# A nanobody against a Vibrio DUF6817 protein

The target was a DUF6817 domain-containing protein from Vibrio, possibly a single domain of it. The site was a largely helical surface that mixed acidic and basic side chains with a small nonpolar patch.

Target sequence: MDKNKVYGRHHTSHLVHTAKILSDNGCNAATVVAGALHSLYDDAPMYGNKGANYNDRDTIIDIVGRDVEQLIFLYSKVHTARDFKQISSNDGGFVIHTENGDILLSDSELNCLADILLSDMIEQIVWCVDHKKLFTIEEAQEHLAKLVEVSQYATLSIRQLFDRYWKMSCAQA

Starting nanobody (VHH): QVQLVESGGGLVQVGGSLRLSCVVSGSSYSLIMMGWYRQAPGKRREMVADIYLSGDIDYAGSVKGRFTISRDNAKKTSYLQMNNVKPEDTGVYYCRLLREGDYWGQGTQVTVSS

The predicted pose of the binder on its target:
């Protein structure tokens, strides 16, 4: 990506629409707010913003609350389908392996991460296809295919939304 | 319709190698993804490797550098080369094909012995 505007689109619009997807599909308030702020700790400035530093976590907690900040932090470690597929599953639960140690996930946190990731990716893919930017139908199909495994961990409403887009992409053959 | 048949499983010593094959038969659908998944006793089925039509590949971190997925589109076959196997690689290995539908094989057992 070459600018803080992705194909004439401000990052704020993407964040708002991601949160709207989550809200419209019945996700709880913490997940919706985390969706609106999902790139807060991200050093990938697709939209030219300067994310927060991990040293700022206490300040962010004071602003948005611990539950919201935790989801944003976890999402900074798991923000692609490839990252999500690396989450370990064993008898003790789910674990994110980072260079700074392992992070244990609750089932609820895993579900929220899946919801945010799907909503984030669906929003971008659909927008790009609708505005004929970057993605052919075949490329959208491959991006959605990577998310099929993620969708198995999403809440029912978000999974159903994903299934509709996935099926639509296959029908466009 | 579409059928997936895995082969090549069996007993292998720690540090050894094994090659799994998955032959796809049935109607000719456009391929989207061919993959290998595994399930150890008492655990959930997990991704081992996915290869997409574009050639993009996802590996589980636990097998990266040791396992290699490949495909031969002319033979409609996917391969999983397992090198330097460890006890934690023990499990039932499933071939997966994602097209307009989501297709799975019956599985092949891999047992890593010391």
């Amino acid at each position: 990506m070459d600018k803080n505007k992705v194909y004439g689109r401000h990052h704020t619009s993407h964040l708002v629409h991601t949160a709207k997807i989550l809200s419209d599909n019945g996700c709880n308030a913490a997940t919706v707010v985390a969706g609106a702020l999902h790139s807060l700790y991200d050093d990938a400035p697709m939209y030219g913003n300067k994310g927060a530093n991990y040293n700022d976590r206490d300040t962010i907690i004071d602003i948005v609350g611990r539950d919201v900040e935790q989801l944003i932090f976890l999402y900074s470690k798991v923000h692609t389908a490839r990252d999500f597929k690396q989450i370990s599953s064993n008898d003790g639960g789910f674990v994110i392996h980072t260079e700074n140690g392992d992070i244990l996930l609750s089932d609820s946190e895993l579900n929220c991460l899946a919801d945010i990731l799907l909503s984030d990716m669906i929003e971008q893919i659909v927008w790009c296809v609708d505005h004929k930017k970057l993605f052919t139908i075949e490329e959208a199909q491959e991006h959605l295919a990577k998310l099929v495994e993620v969708s198995q961990y999403a809440t029912l409403s978000i999974r159903q939304l994903f299934d509709r887009y996935w099926k639509m992409s296959c029908a466009q053959a | 319709q579409v059928q997936l048949v895995e082969s090549g499983g069996g007993l292998v010593q720690v540090g050894g190698s094994l090659r799994l094959s998955c032959v796809v038969s049935g109607s000719s659908y456009s391929l989207i993804m061919m993959g290998w998944y595994r399930q150890a006793p008492g655990k959930r089925r997990e991704m081992v490797a996915d290869i997409y039509l574009s050639g993009d590949i996802d590996y589980a971190g636990s097998v990266k550098g040791r396992f290699t997925i490949s495909r031969d589109n002319a033979k409609k076959t996917s391969y999983l080369q397992m090198n330097n196997v460890k006890p934690e690689d023990t499990g039932v290995y499933y071939c997966r094909l994602l097209r307009e539908g989501d297709y799975w094989g019956q599985g092949t057992q891999v047992t890593v012995s010391s």

All structures and binding outcomes here were predicted from models, not measured. Residues are numbered sequentially along each chain, not by an antibody scheme.

At the start, the binder's CDR2 loop placed Y52 against target K85, E142, A145 and K146, while its aspartates paired with basic target residues. Binder I32 in CDR1 and L98 in CDR3 both met target W166, and binder R96 formed a salt bridge with target E149. Each variant was made from, and compared with, the best design so far, called the reference.

## The edge of the site, at CDR2 and CDR1

L53R gave higher predicted affinity and became the reference. The leucine had no stable partner, whereas the longer, polar arginine hydrogen-bonded to target Q141 and the backbone of E138. These bonds apparently outweighed the loss of binder D56's salt bridge to target R82 and binder Y59's backbone hydrogen bond to target Q86.

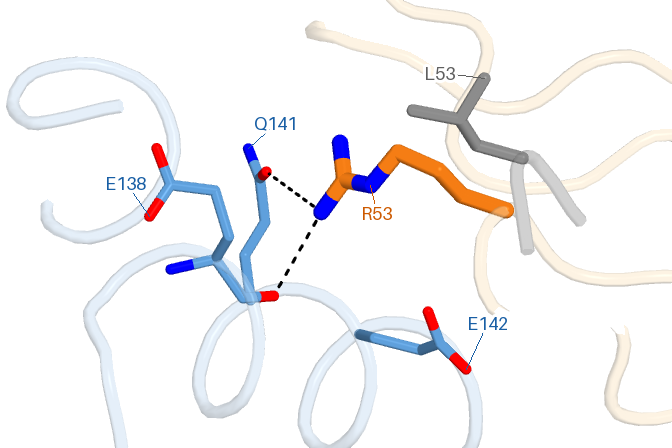
L53R near target E138, Q141 and E142, with the old side chain gray, the new one orange and target residues blue. Each close-up shows one of several predicted models, with close polar atoms joined by dashes; the description keeps to bonds found in a majority of the models.

With S30R, predicted binding was essentially unchanged, and the reference stayed. The CDR1 serine had made no lasting contact, and the arginine hydrogen-bonded to the backbone of target A173. That residue ends the chain shown, where a bond may be worth little.

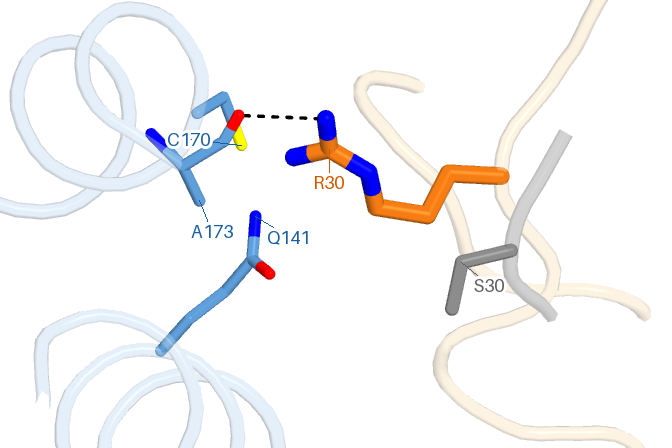
S30R with target Q141, C170 and A173.

## The middle of the site

The L98F variant was predicted to bind far more weakly. Leucine had rested against target A145 and W166, and with phenylalanine the binder could not be placed reliably. A rigid ring may be too bulky for this nonpolar spot.

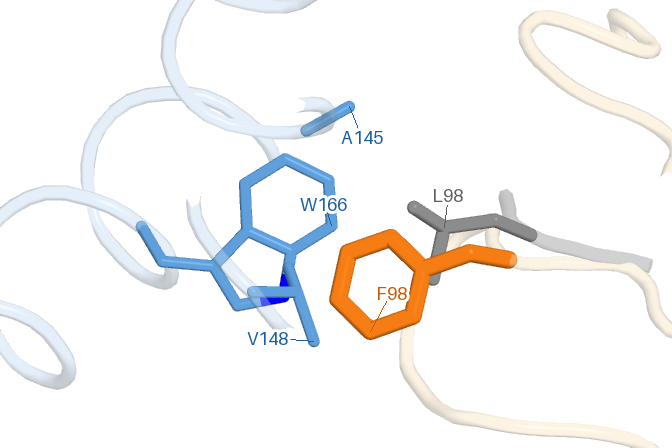
L98F laid onto the reference pose, with target A145, V148 and W166.

D50S left predicted affinity about the same and was not kept. Serine gave up the aspartate's salt bridge to target K85, while binder Y37 gained contact with target E149. The bridge therefore seemed dispensable, or at least replaceable.

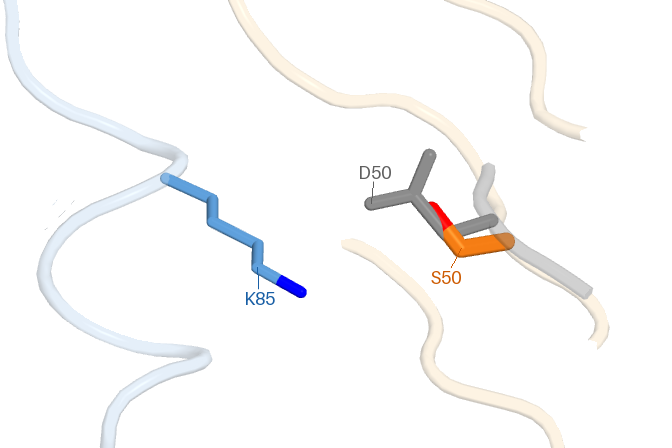
D50S beside target K85.

Predicted binding was greatly reduced by Y52M. The tyrosine had hydrogen-bonded to target K85 and lain against E142, A145 and K146, and the variant had no dependable pose. Flexible methionine offers neither a flat ring nor a hydroxyl, which probably mattered here.

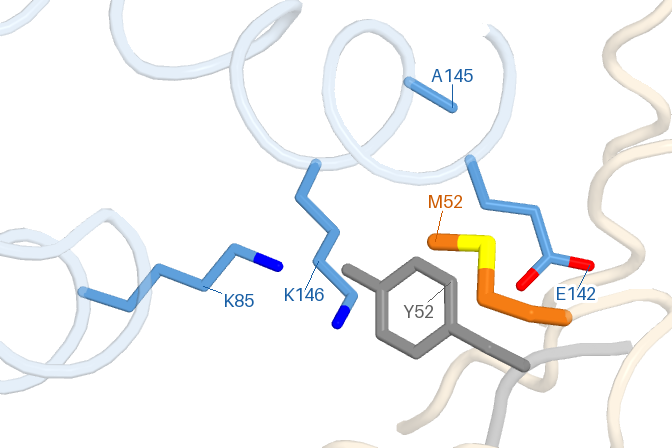
Y52M among target K85, E142, A145 and K146.

D50Q+R53I+R96H had much lower predicted affinity. It replaced the side chains that bridged to target K85 and E149, along with the arginine that bonded to target E138 and Q141. No convincing complex emerged, and the loss could not be assigned to any one replacement.

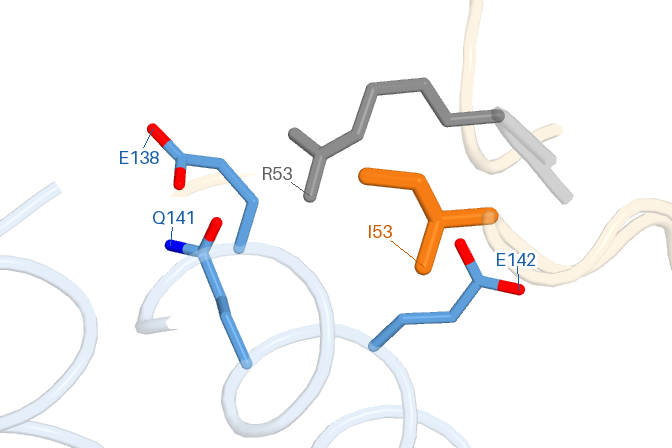
R53I laid onto the reference pose, with target E138, Q141 and E142.

## CDR1 and CDR2 around target Q141 and E142

S30R+R53H+Y59G was predicted to bind more tightly, and all three replacements were carried forward. Binder R30 now leaned on target E138, while H53 surrendered the arginine's hydrogen bonds and only grazed target E142. Binder Y59 had brushed target R82 and Q86, and glycine made no steady contact. The contacts did not readily explain the gain. Since S30R alone had been neutral, the other replacements or the combination presumably mattered.

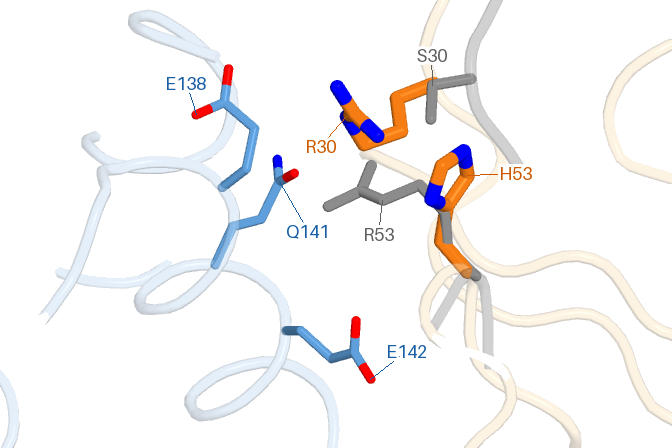
R53H and S30R with target E138, Q141 and E142.

Y52F weakened predicted binding. The ring still met target E142 and K146, but the hydrogen bond to K85 and the packing against A145 were gone. As the two side chains differ only by a hydroxyl, that group likely both bonded to the target and helped seat the ring.

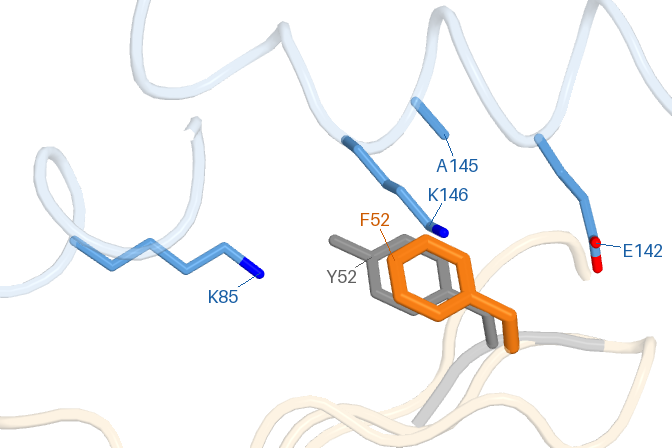
Y52F with target K85, E142, A145 and K146.

Predicted affinity was lower with Y29F. This CDR1 tyrosine had hydrogen-bonded to the backbone of target C170, and phenylalanine found no regular partner. Elsewhere, binder I57, G59 and R99 gained hydrogen bonds involving backbone atoms, to target R82, Q86 and C170 respectively. However, binder I32 lost its packing with target W166, as did binder D58 with target R82.

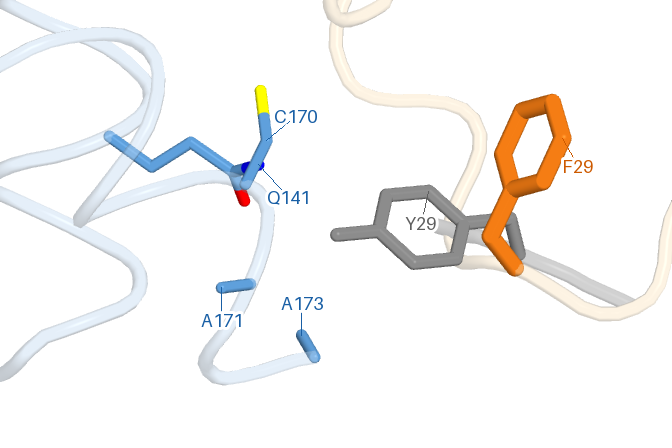
Y29F near target Q141, C170, A171 and A173.

Y29S improved predicted binding and became the reference. Serine also lost the bond to target C170, but neighboring binder R30 gained a salt bridge with target E142. Loss of that bond alone was thus an incomplete explanation for the phenylalanine result. A small polar residue may have let the loop position R30 better than either ring did.

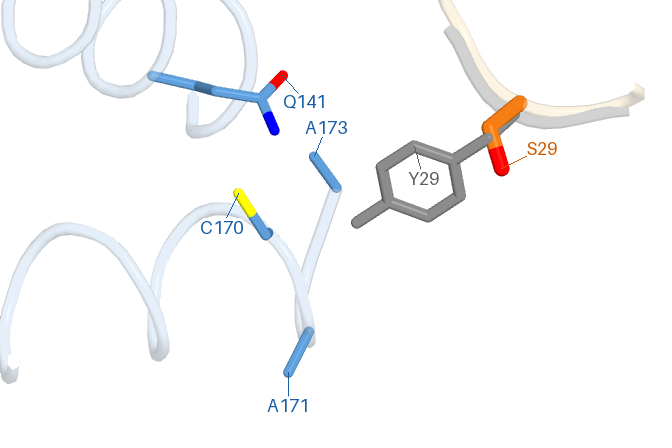
Y29S near target Q141, C170, A171 and A173.

## Across the loops, from target K85 to W166

For D56E+R99E+E100F, predicted binding was much weaker. Binder E56, like the aspartate, bridged to target K146 while sitting near the like charge of target E142. Position 99 remained marginal, and binder F100 extended the glutamate's contact with target C170 to W166 and K167. Binder L98 also reached target V148, but R30 lost its bridge to target E142. Extra packing was evidently not enough, though no single replacement could be blamed.

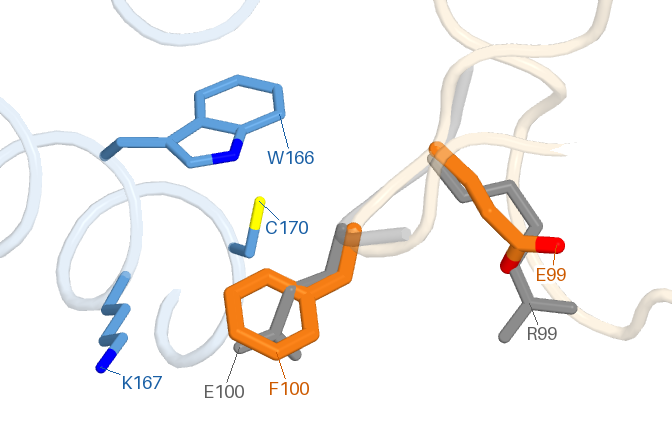
E100F and R99E with target W166, K167 and C170.

Y52D sharply lowered predicted affinity. The model settled on no trustworthy arrangement. An acid might seem suited to target K85 and K146, but short aspartate probably could not cover the surface that tyrosine had, and it may have been repelled by target E142.

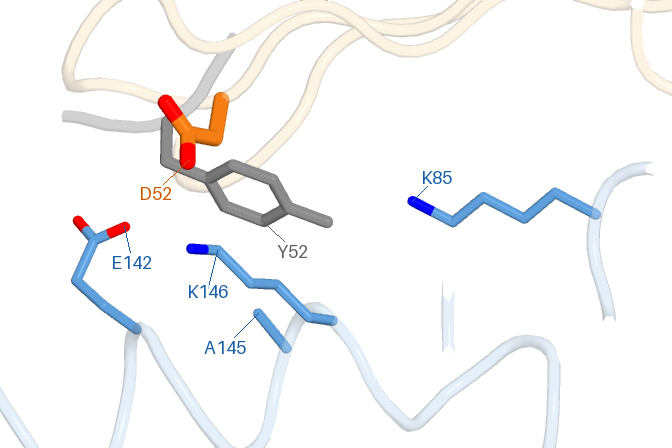
Y52D with target K85, E142, A145 and K146.

The Y52I+G59F+L98Y variant was predicted to bind far more weakly. Its pose was too uncertain for contacts to be read. It removed the tyrosine that bonded to target K85 and put a ring where leucine had met target A145 and W166. Both changes resembled earlier losses, but neither was separated from G59F or from the other.

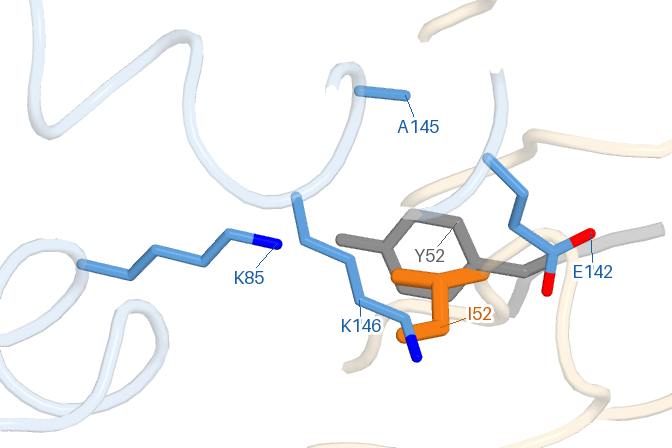
Y52I laid onto the reference pose, with target K85, E142, A145 and K146.

I32W+D56E+R99L greatly reduced predicted binding. Tryptophan kept the isoleucine's contacts with target Q141 and W166 and added E142, A145 and A173, while binder positions 56 and 99 kept their partners. Binder R30 moved from target Q141 and E142 to a salt bridge with E138, binder Y52 lost target A145, and binder D102 approached the like-charged target E149. The large ring may have displaced its neighbors, although it was never tested alone.

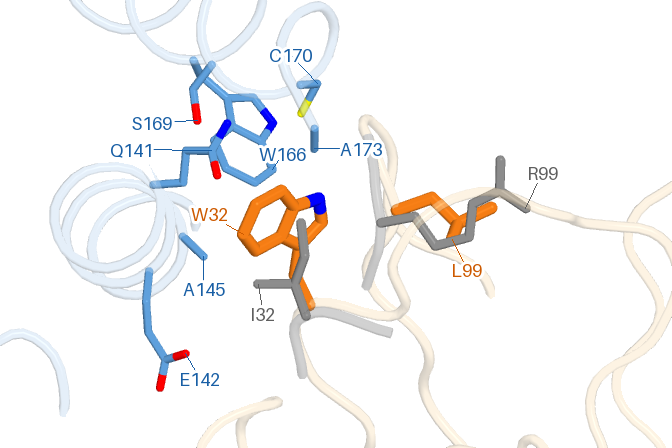
I32W and R99L with target Q141, E142, A145, W166, S169, C170 and A173.

With Y52L+G59L+R96K, predicted affinity was far lower. Binder L52 retained target E142 and K146 but lost K85 and A145, and L59 only skimmed target R82, as glycine had. Binder K96 scarcely reached target E149, which hydrogen-bonded to binder Y37 instead. Keeping the positive charge had not kept the salt bridge, though the change at position 52 might itself account for much of the loss.

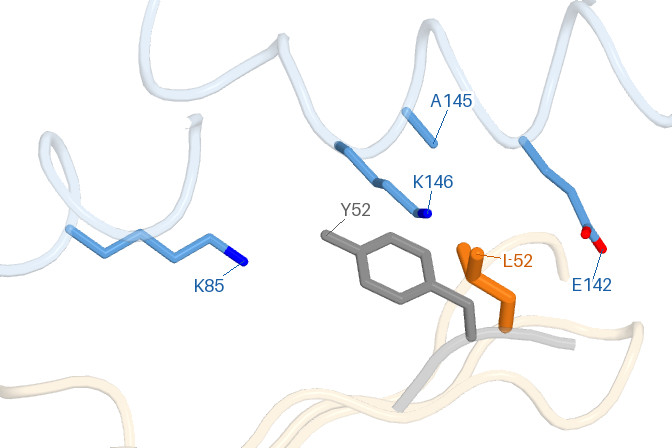
Y52L with target K85, E142, A145 and K146.

## Beside target R82, K85 and A145

H53N+G59D+L98V had weaker predicted binding. Binder N53 touched target E142 as lightly as histidine had, and D59 gained a backbone hydrogen bond to target R82. Binder V98 kept target W166 but lost A145, and binder R30's bridge to target E142 disappeared. This variant alone could not show which replacement was responsible.

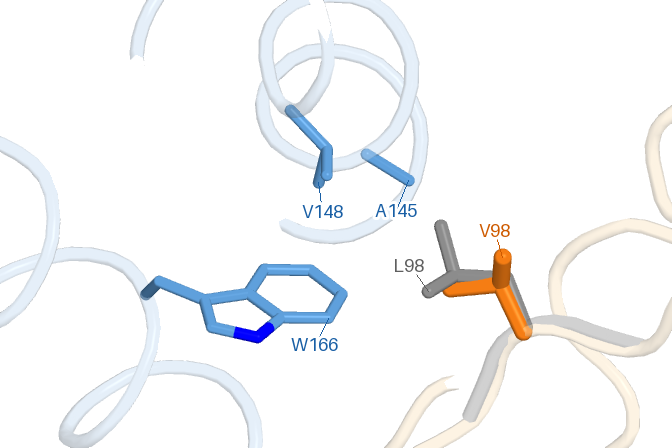
L98V with target A145, V148 and W166.

D50Y made predicted affinity much lower. The aspartate that paired with target K85 was gone, and no reliable pose was found. Because serine had been tolerated without that bridge, the bulk of tyrosine was a likelier cause than the missing charge.

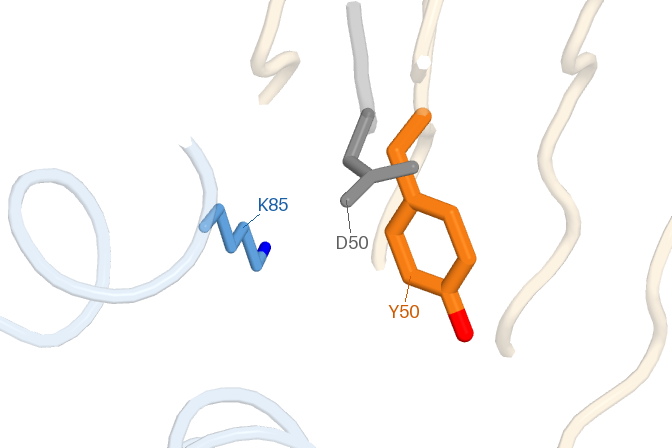
D50Y beside target K85.

L98V on its own reduced predicted binding. The shorter side chain again met target W166 without reaching A145, so this replacement may explain the loss in the triple variant that contained it. Taken with the phenylalanine result, it suggested a narrow size preference that leucine satisfied.

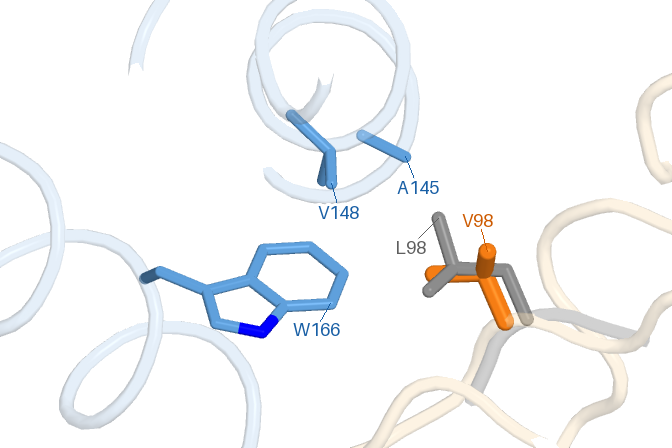
L98V with target A145, V148 and W166.

## What the target wants from a binder

The best design was Y29S+S30R+L53H+Y59G relative to the start. It was predicted to bind far more tightly than the starting nanobody, with a confidently modeled interface.

Final sequence: QVQLVESGGGLVQVGGSLRLSCVVSGSSSRLIMMGWYRQAPGKRREMVADIYHSGDIDGAGSVKGRFTISRDNAKKTSYLQMNNVKPEDTGVYYCRLLREGDYWGQGTQVTVSS

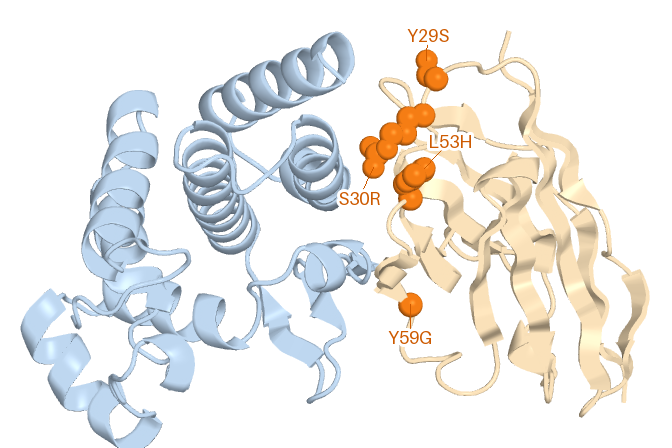
The final complex, with the target pale blue, the binder pale orange and side chains that differ from the start as orange spheres.

The predictions favored tyrosine at binder position 52, hydrogen-bonded to target K85 with its ring across target E142, A145 and K146. Even phenylalanine fell short. At binder position 98 they favored leucine, which spanned target A145 and W166, over both valine and aromatic rings.

Around this core, the favored models paired binder D50 and D58 with target K85, D56 with target K146, and R96 with target E149. Position 50 also accepted a small serine. Support for binder D56, R96 and the nonpolar I32 was less direct, since they were replaced only in combinations, and D58 was never varied.

In CDR1, the predictions favored a small serine at 29 beside an arginine at 30 that reached target E138, Q141 and E142. Binder H53 and G59 arrived with that arginine, so their separate worth remained unknown. The changes to avoid, by these predictions, were replacing Y52, resizing L98, putting a bulky ring at 50 and using phenylalanine at 29. Variants that added aromatic contact at 32 or 100 also fared poorly, so a broader contact surface was no guarantee of higher predicted affinity.